Sequence variants of a minibinder against a Sulfobacillus PRC-barrel protein

Target, a PRC-barrel domain-containing protein from Sulfobacillus: MVTRWHLLHLPVSIAGRRGSWGWVDDIYCRWPDAVVEGFSVHTAISRRFVPAEAMRVTPMALLIDTPKYAQKMPRSWWHHRRRQVVSINQPVRDQDDQLVGRVKDFVIDENSLAIHHIVVSRGLLEDLMTGSLLIPAHQFSIDSNGRIKIHPTGAR

Starting binder, 93 residues: HISREEAIELIFAIVRKVRKVMLRFGPADREEFEAVFADLGELLELVRDPNADGEAIREAFRKLIRRLKKVMPGHLPEVEEDLRRLKEYVDAQ

Co-folded model of the target and the binder:
């Protein structure tokens, strides 16, 4: 498992070649599927979009087999990102509409790039004393106003 | 004499080192480090453009330096040599 925090600004390299091809600018997720769709990457030529299936995560870098898998940044990605159902710092509420905290991170499987949990923070002091909340990606819904609402885990 | 390609490689090296420093900090410092990476991205966009205005490059570099001193003052040695070499390129623009 890795976090979105650890994937941000990660060097991007071409497999089997020395040096960096670029670095991760941003990470684009698809909801409610809860997967990483791809990465925007700063490169020496231009900013590029790399689909998640075109790369491997390693501790030191994202690896792409060939630059041919990188695409030009589609303009529609900016609209999709701003309309995404789950964003960093977005409020998370319970079923009584009470603020639980704010999205701070995602926990991601580095092999499948599936998002297993969102990390919810109530602030620096509270996180240090009690830890952050880990909400399974399937344990919340988005209301008509775009607010994240957590719901009870299936009982038993 | 530092070429444009070498300047780009220095920016990539600085990014790698800043990220390593960032990982030693917690999420509470997220916004300050994001500003550093934004400044690095802006500088890269200017450096990779052969028609970029030299004053814009120098201003972006000065902004990056001020940000690095504010955000990671105890860790400046991590990037100091790369910054010194990059400054040679920037001053020539």
């Amino acid at each position: 498992m890795v976090t979105r925090w650890h994937l941000l600004h990660l060097p991007v390299s071409i497999a089997g070649r020395r040096g960096s091809w670029g670095w991760v600018d941003d990470i684009y997720c698809r909801w409610p599927d809860a997967v990483v769709e791809g990465f925007s990457v700063h490169t020496a030529i231009s900013r590029r979009f790399v689909p998640a299936e075109a790369m491997r995560v390693t501790p030191m870098a994202l690896l792409i087999d060939t630059p041919k898998y990188a695409q030009k940044m589609p303009r529609s990605w900016w609209h999709h990102r701003r309309r995404q159902v789950v964003s960093i710092n977005q409020p998370v509420r319970d079923q009584d509409d009470q603020l639980v905290g704010r999205v701070k991170d995602f926990v991601i499987d580095e092999n499948s790039l599936a998002i297993h949990h969102i990390v919810v923070s109530r602030g620096l002091l509270e996180d240090l004393m009690t830890g952050s909340l880990l909400i399974p990606a399937h344990q919340f819904s988005i209301d008509s106003n775009g607010r994240i609402k957590i719901h009870p885990t299936g009982a038993r | 004499h530092i070429s444009r390609e070498e300047a780009i490689e220095l920016i990539f090296a600085i990014v790698r080192k800043v990220r390593k420093v960032m990982l030693r900090f917690g999420p509470a410092d997220r916004e300050e480090f994001e500003a550093v990476f934004a400044d690095l991205g802006e500088l890269l966009e200017l450096v990779r453009d052969p028609n970029a205005d030299g004053e814009a490059i120098r201003e972006a570099f000065r902004k990056l330096i001020r940000r690095l001193k504010k955000v990671m003052p105890g860790h400046l040695p991590e990037v100091e040599e790369d910054l010194r070499r990059l400054k040679e390129y920037v001053d020539a623009q």

The site spans target strand residues His9 to Pro11 and Trp21 to Trp23, helical Trp5 and His6, and the Thr43 to Ser46 loop. The binder covers it mainly with its first two helices. All effects on binding described here, like the structures themselves, are computed rather than measured. Each candidate is built on the current lead, initially the starting binder.

(1) R19S and F37W alter both contact helices. Binder Arg19, in helix 1, hydrogen-bonds to the backbone of target His6 and Leu8 and rests against His9 and Leu10; binder Phe37, in helix 2, also meets target His9. The candidate is predicted to underperform the current lead by a wide margin. No reliable pose emerges, and neither mutation can be singled out.

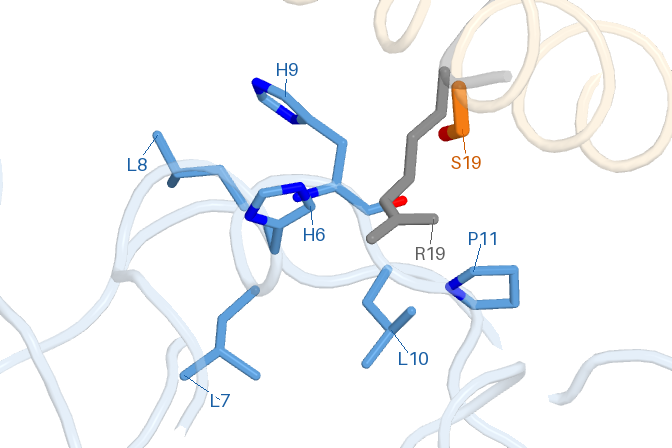
R19S overlaid on the earlier pose, with the old side chain gray, the new one orange and target His6 to Pro11 blue. The close-ups each come from a single predicted structure, whose polar contacts are dashed; the text follows the consensus of the predictions, so the two can differ.

(2) R19L alone replaces the same backbone-binding arginine with a hydrophobic residue. For predicted binding, the mutation is strongly detrimental. The binder has no dependable placement, probably because the leucine side chain cannot donate hydrogen bonds.

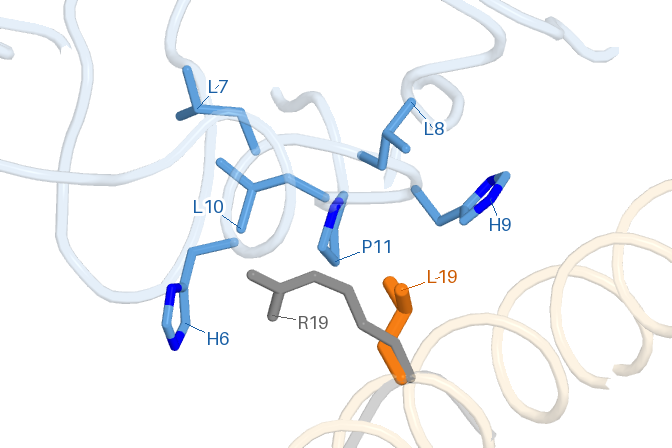
R19L overlaid on the earlier pose, beside target His6 to Pro11.

(3) V15I enlarges a helix 1 valine touching target Trp23, and E34Q neutralizes a helix 2 glutamate hydrogen-bonded to target His9. With both swapped in, the design ends up a far weaker predicted binder. It adopts a different pose, with Ile15 against target Asn111 and Gln34 bonded to target His116, suggesting that the pair disfavors the original arrangement.

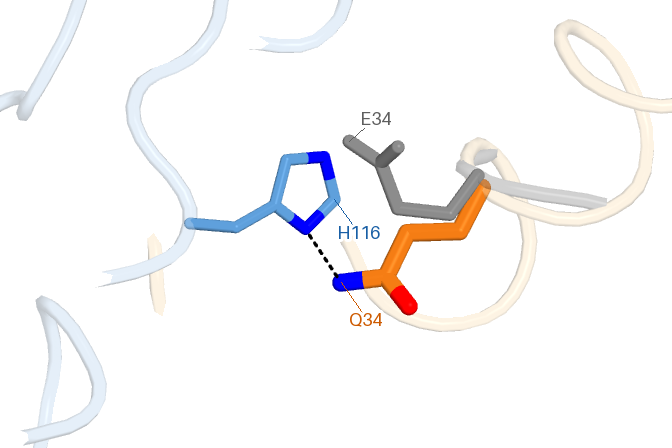
E34Q near target His116, with the old binder overlaid on the new pose.

(4) K20Q removes the charge from a helix 1 lysine that has no persistent target contact. Under this mutation, predicted affinity moves upward, and the candidate becomes the current lead. Binder Gln20 also lacks a persistent partner here, so the contacts do not explain the gain.

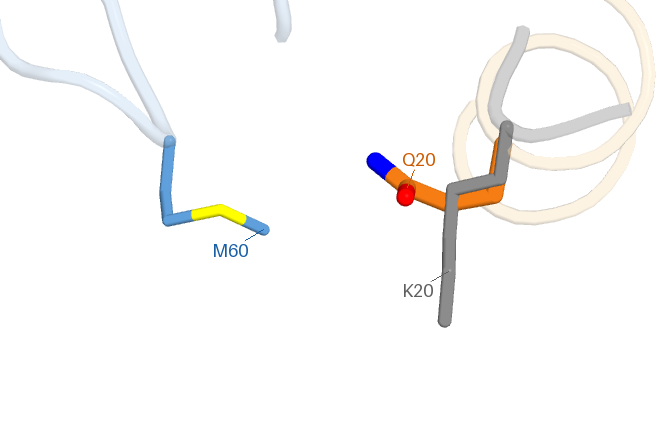
K20Q with target Met60.

(5) E34I puts a branched hydrocarbon in place of the glutamate bonded to target His9. It leaves the design a much weaker binder in the model. No pose is well defined, plausibly because the histidine needs a polar partner here.

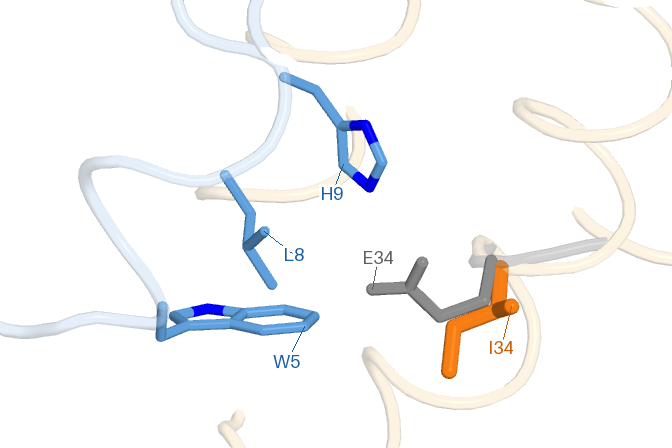
E34I overlaid on the earlier pose, with target Trp5, Leu8 and His9.

(6) R30L and E34S both alter helix 2. Binder Arg30 touches target Trp5, bonds to the Lys104 backbone and forms a salt bridge with Asp105, while binder Glu34 bonds to target His9. For this variant, the modelled interface binds worse. Binder Leu30 lies against target Trp5 and Leu8, and binder Ser34 retains the histidine bond. Losing the arginine's polar contacts may contribute, although the mutations are not separated.

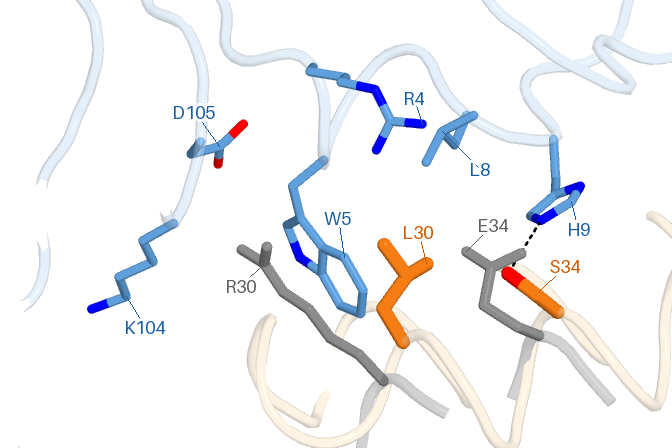
R30L and E34S among target Trp5, Leu8, His9, Lys104 and Asp105.

(7) R19Q substitutes a neutral amide for the arginine that reaches the backbone of target His6 and Leu8. The binder bearing it is predicted to underperform the current lead. Gln19 bonds instead to the target His9 backbone and touches Pro11, while binder Glu34 loses its histidine bond. Glutamine seems too short for the original partners.

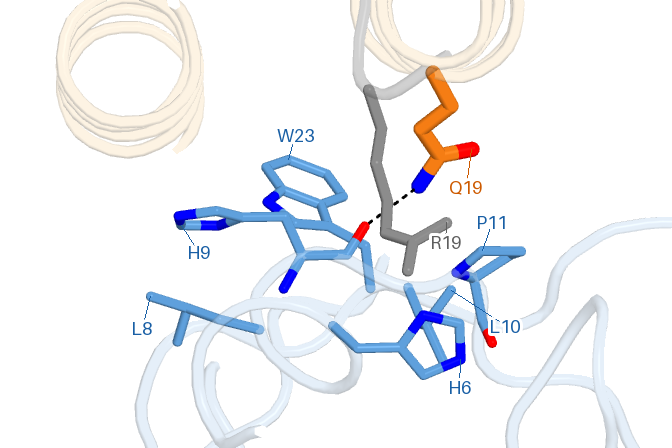
R19Q with target His6, Leu8, His9 and Pro11.

(8) R19N places a still shorter amide at this backbone-binding position. As far as computed binding goes, it is detrimental. Asn19 only grazes target Leu8 to Pro11, and binder Glu34 again loses its bond to target His9. Both amide results suggest a need for reach, positive charge or both.

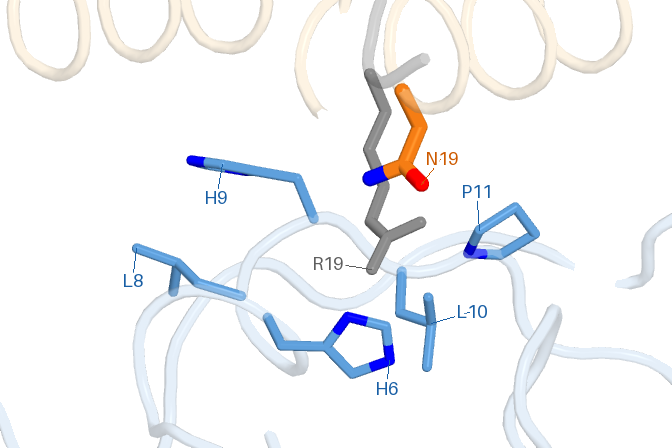
R19N with target His6 and Leu8 to Pro11.

(9) F12I replaces the helix 1 ring that lies across target Ser20 to Trp23, Thr43 and Ala44. The design ends up a much weaker predicted binder, with no trustworthy pose. A flat ring probably fits over target Gly22, which has no side chain, in a way that branched isoleucine cannot.

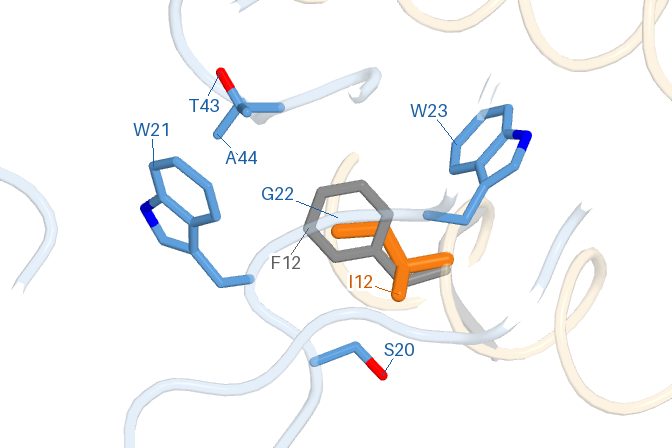
F12I overlaid on the earlier pose, with target Ser20 to Trp23, Thr43 and Ala44.

(10) R16A truncates a helix 1 arginine resting on target Pro11. Computed affinity rises, and the mutation joins K20Q in the current lead. Ala16 merely brushes the proline, so added contact is not the explanation. Alanine may instead favor the helix or spare the cost of ordering a flexible side chain.

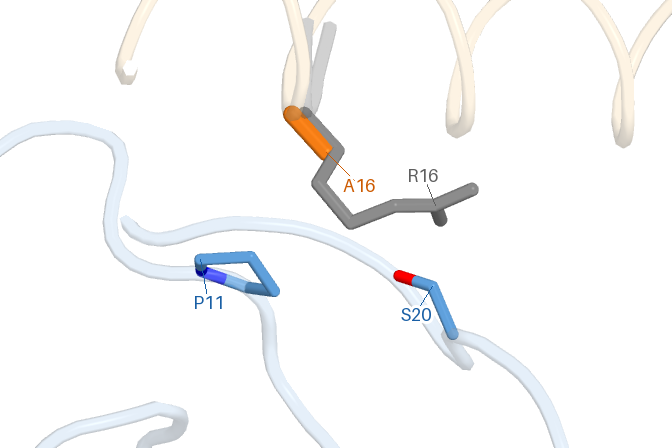
R16A with target Pro11 and Ser20.

(11) R19P introduces proline where arginine bonds to target His6 and Leu8. The mutation leaves a far weaker binder in the prediction, which settles on no credible pose. Proline donates no hydrogen bonds and probably also distorts helix 1.

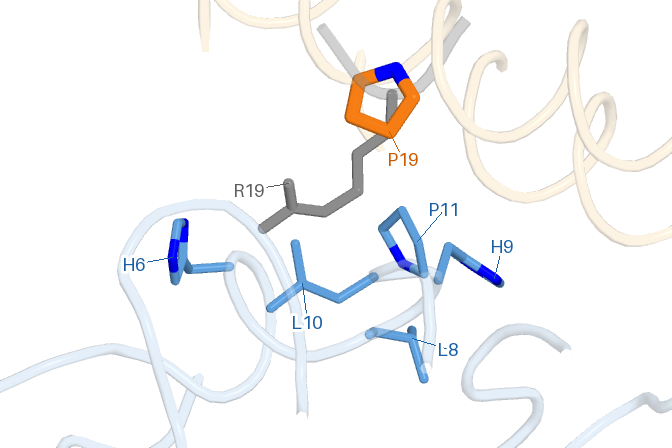
R19P with target His6 and Leu8 to Pro11.

(12) R19K exchanges that arginine for another long cation, and P27F replaces a loop proline that skims target Lys104. The modelled interface binds better, and both mutations enter the current lead. Lys19 bonds to the backbone of target Trp5 as well as His6 and Leu8, while binder Phe27 nestles against target Ile88 and Lys104. The lysine's ammonium group likely suits the backbone carbonyls at the end of the target helix, but either mutation could supply the gain.

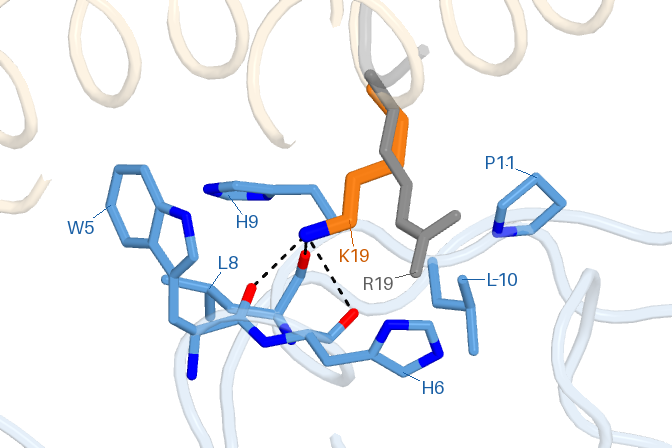
R19K with target Trp5, His6 and Leu8 to Pro11.

(13) V15F enlarges the valine beside target Trp23 to an aromatic residue. This binder is predicted to fall far short of the current lead. Phe15 touches target His9 and Trp23, but binder Phe27 loses target Ile88 and Lys104, and binder Met22 loses target His9. Bulk at the center may pry neighboring contacts apart.

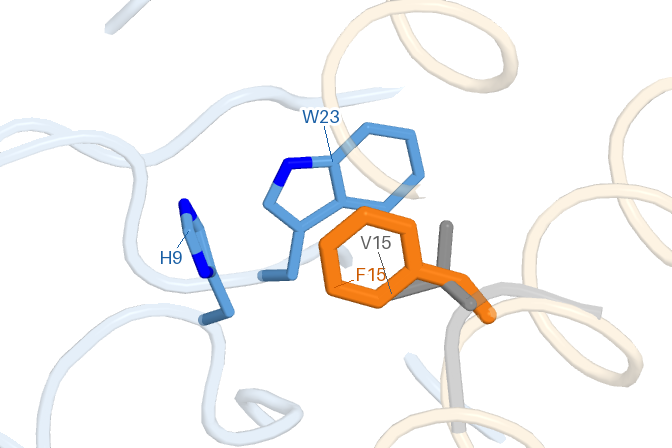
V15F with target His9 and Trp23.

(14) K19Y replaces the lysine bonded to target Trp5, His6 and Leu8 with a phenol. The predicted effect on binding is detrimental. Tyr19 contacts target His9 to Pro11 but keeps only the His6 backbone bond. A neutral hydroxyl apparently cannot engage these carbonyls as a flexible cation does.

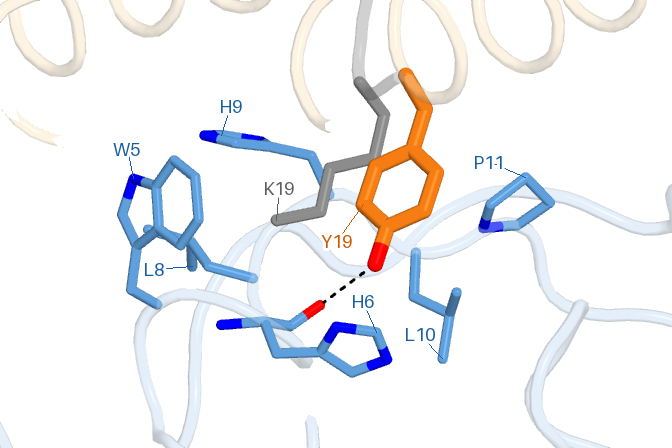
K19Y with target Trp5, His6 and Leu8 to Pro11.

(15) F27E and R30E introduce acids where binder Phe27 touches target Ile88 and Lys104, and binder Arg30 touches target Trp5 and Ile88. The candidate is predicted to bind much like the current lead, which stays in place. Glu27 forms a salt bridge with target Lys104, and Glu30 with target Arg4. Charge pairing on this basic patch may offset the lost packing.

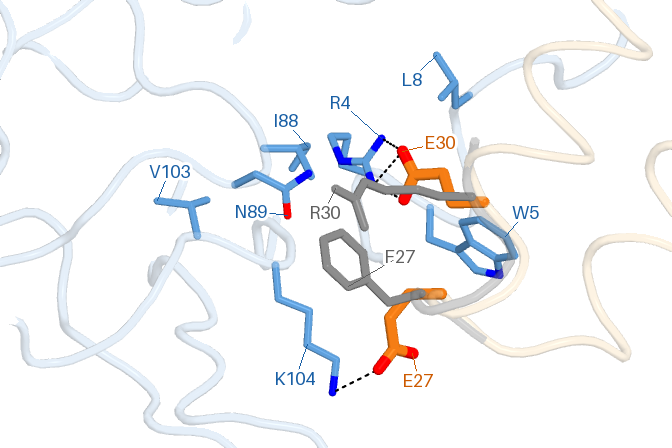
F27E and R30E among target Arg4, Trp5, Ile88 and Lys104.

(16) F37Y adds a hydroxyl to the ring against target His9, and L44G removes a helix 2 side chain touching target Trp23 and His42. Under these mutations, predicted affinity moves downward. Tyr37 reaches both target His9 and Trp23, but Gly44 makes no lasting contact, and binder Ile11 loses the tryptophan. Glycine may leave a gap and loosen the helix, though its effect is not isolated.

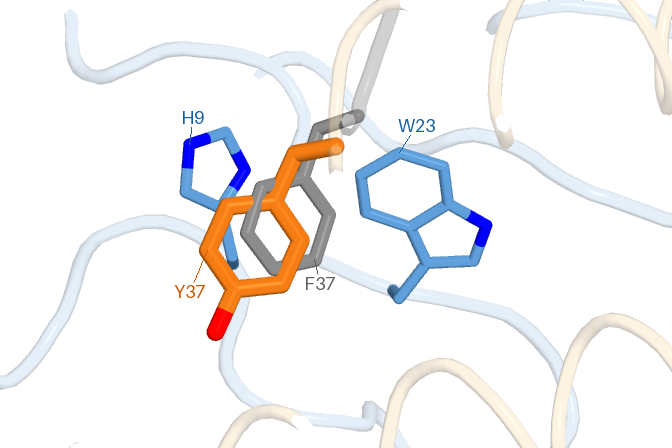
F37Y with target His9 and Trp23.

(17) V15N makes the contact with target Trp23 polar, and F25V shrinks a loop residue that grazes target Trp5. They leave an about equally good predicted binder and are not carried forward. Asn15 still meets target Trp23 and adds a bond to the His9 backbone, perhaps repaying the cost of burying an amide. Binder Val25 has no consistent partner.

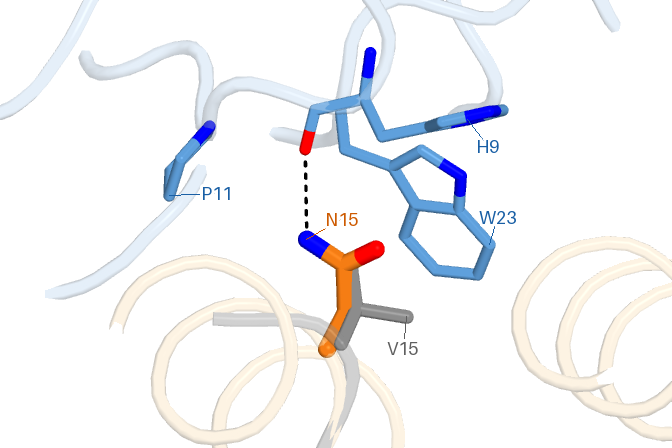
V15N with target His9, Pro11 and Trp23.

(18) I8V trims a helix 1 residue touching target Ala44, and F27K replaces the ring against target Ile88 and Lys104. The modelled interface binds about the same, and the current lead is retained. Val8 keeps the alanine contact, while binder Lys27 meets target Trp5. Together with candidate 15, this suggests that position 27 need not be aromatic.

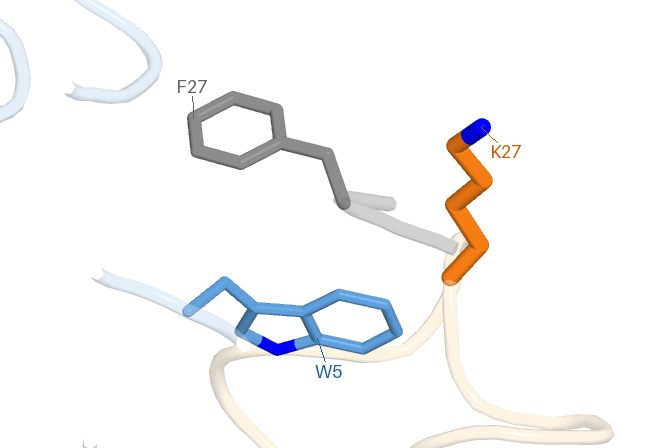
F27K near target Trp5, with the old binder overlaid on the new pose.

The best design overall is candidate 12, which carries R16A, R19K, K20Q and P27F and is predicted to bind far better than the start. Its interface is modelled with confidence, and in it binder Gln20 rests against target Met60.

Final binder: HISREEAIELIFAIVAKVKQVMLRFGFADREEFEAVFADLGELLELVRDPNADGEAIREAFRKLIRRLKKVMPGHLPEVEEDLRRLKEYVDAQ

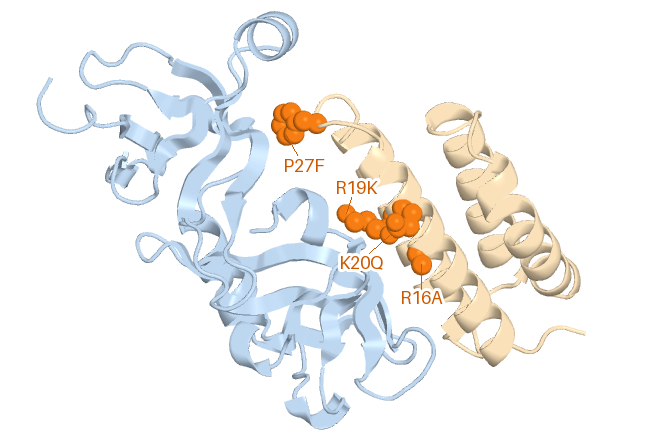
The final complex, with the target pale blue, the binder pale orange and the side chains that differ from the start as orange spheres.

The predictions favor a long, positively charged hydrogen-bond donor at binder position 19, facing the target backbone at Trp5, His6 and Leu8. They also favor phenylalanine at 12 over target Gly22, glutamate at 34 beside target His9, and a compact residue at 15 against target Trp23. Leucine at 44 appears useful against the same tryptophan, although that evidence comes from paired mutations. Alanine at 16 and glutamine at 20 are preferred to the original basic residues, while binder positions 8, 25, 27 and 30 accept some variation in the combinations tried. The predictions argue against uncharged residues at 19, especially leucine or proline, against isoleucine at 12 or 34, and against a bulky ring at 15.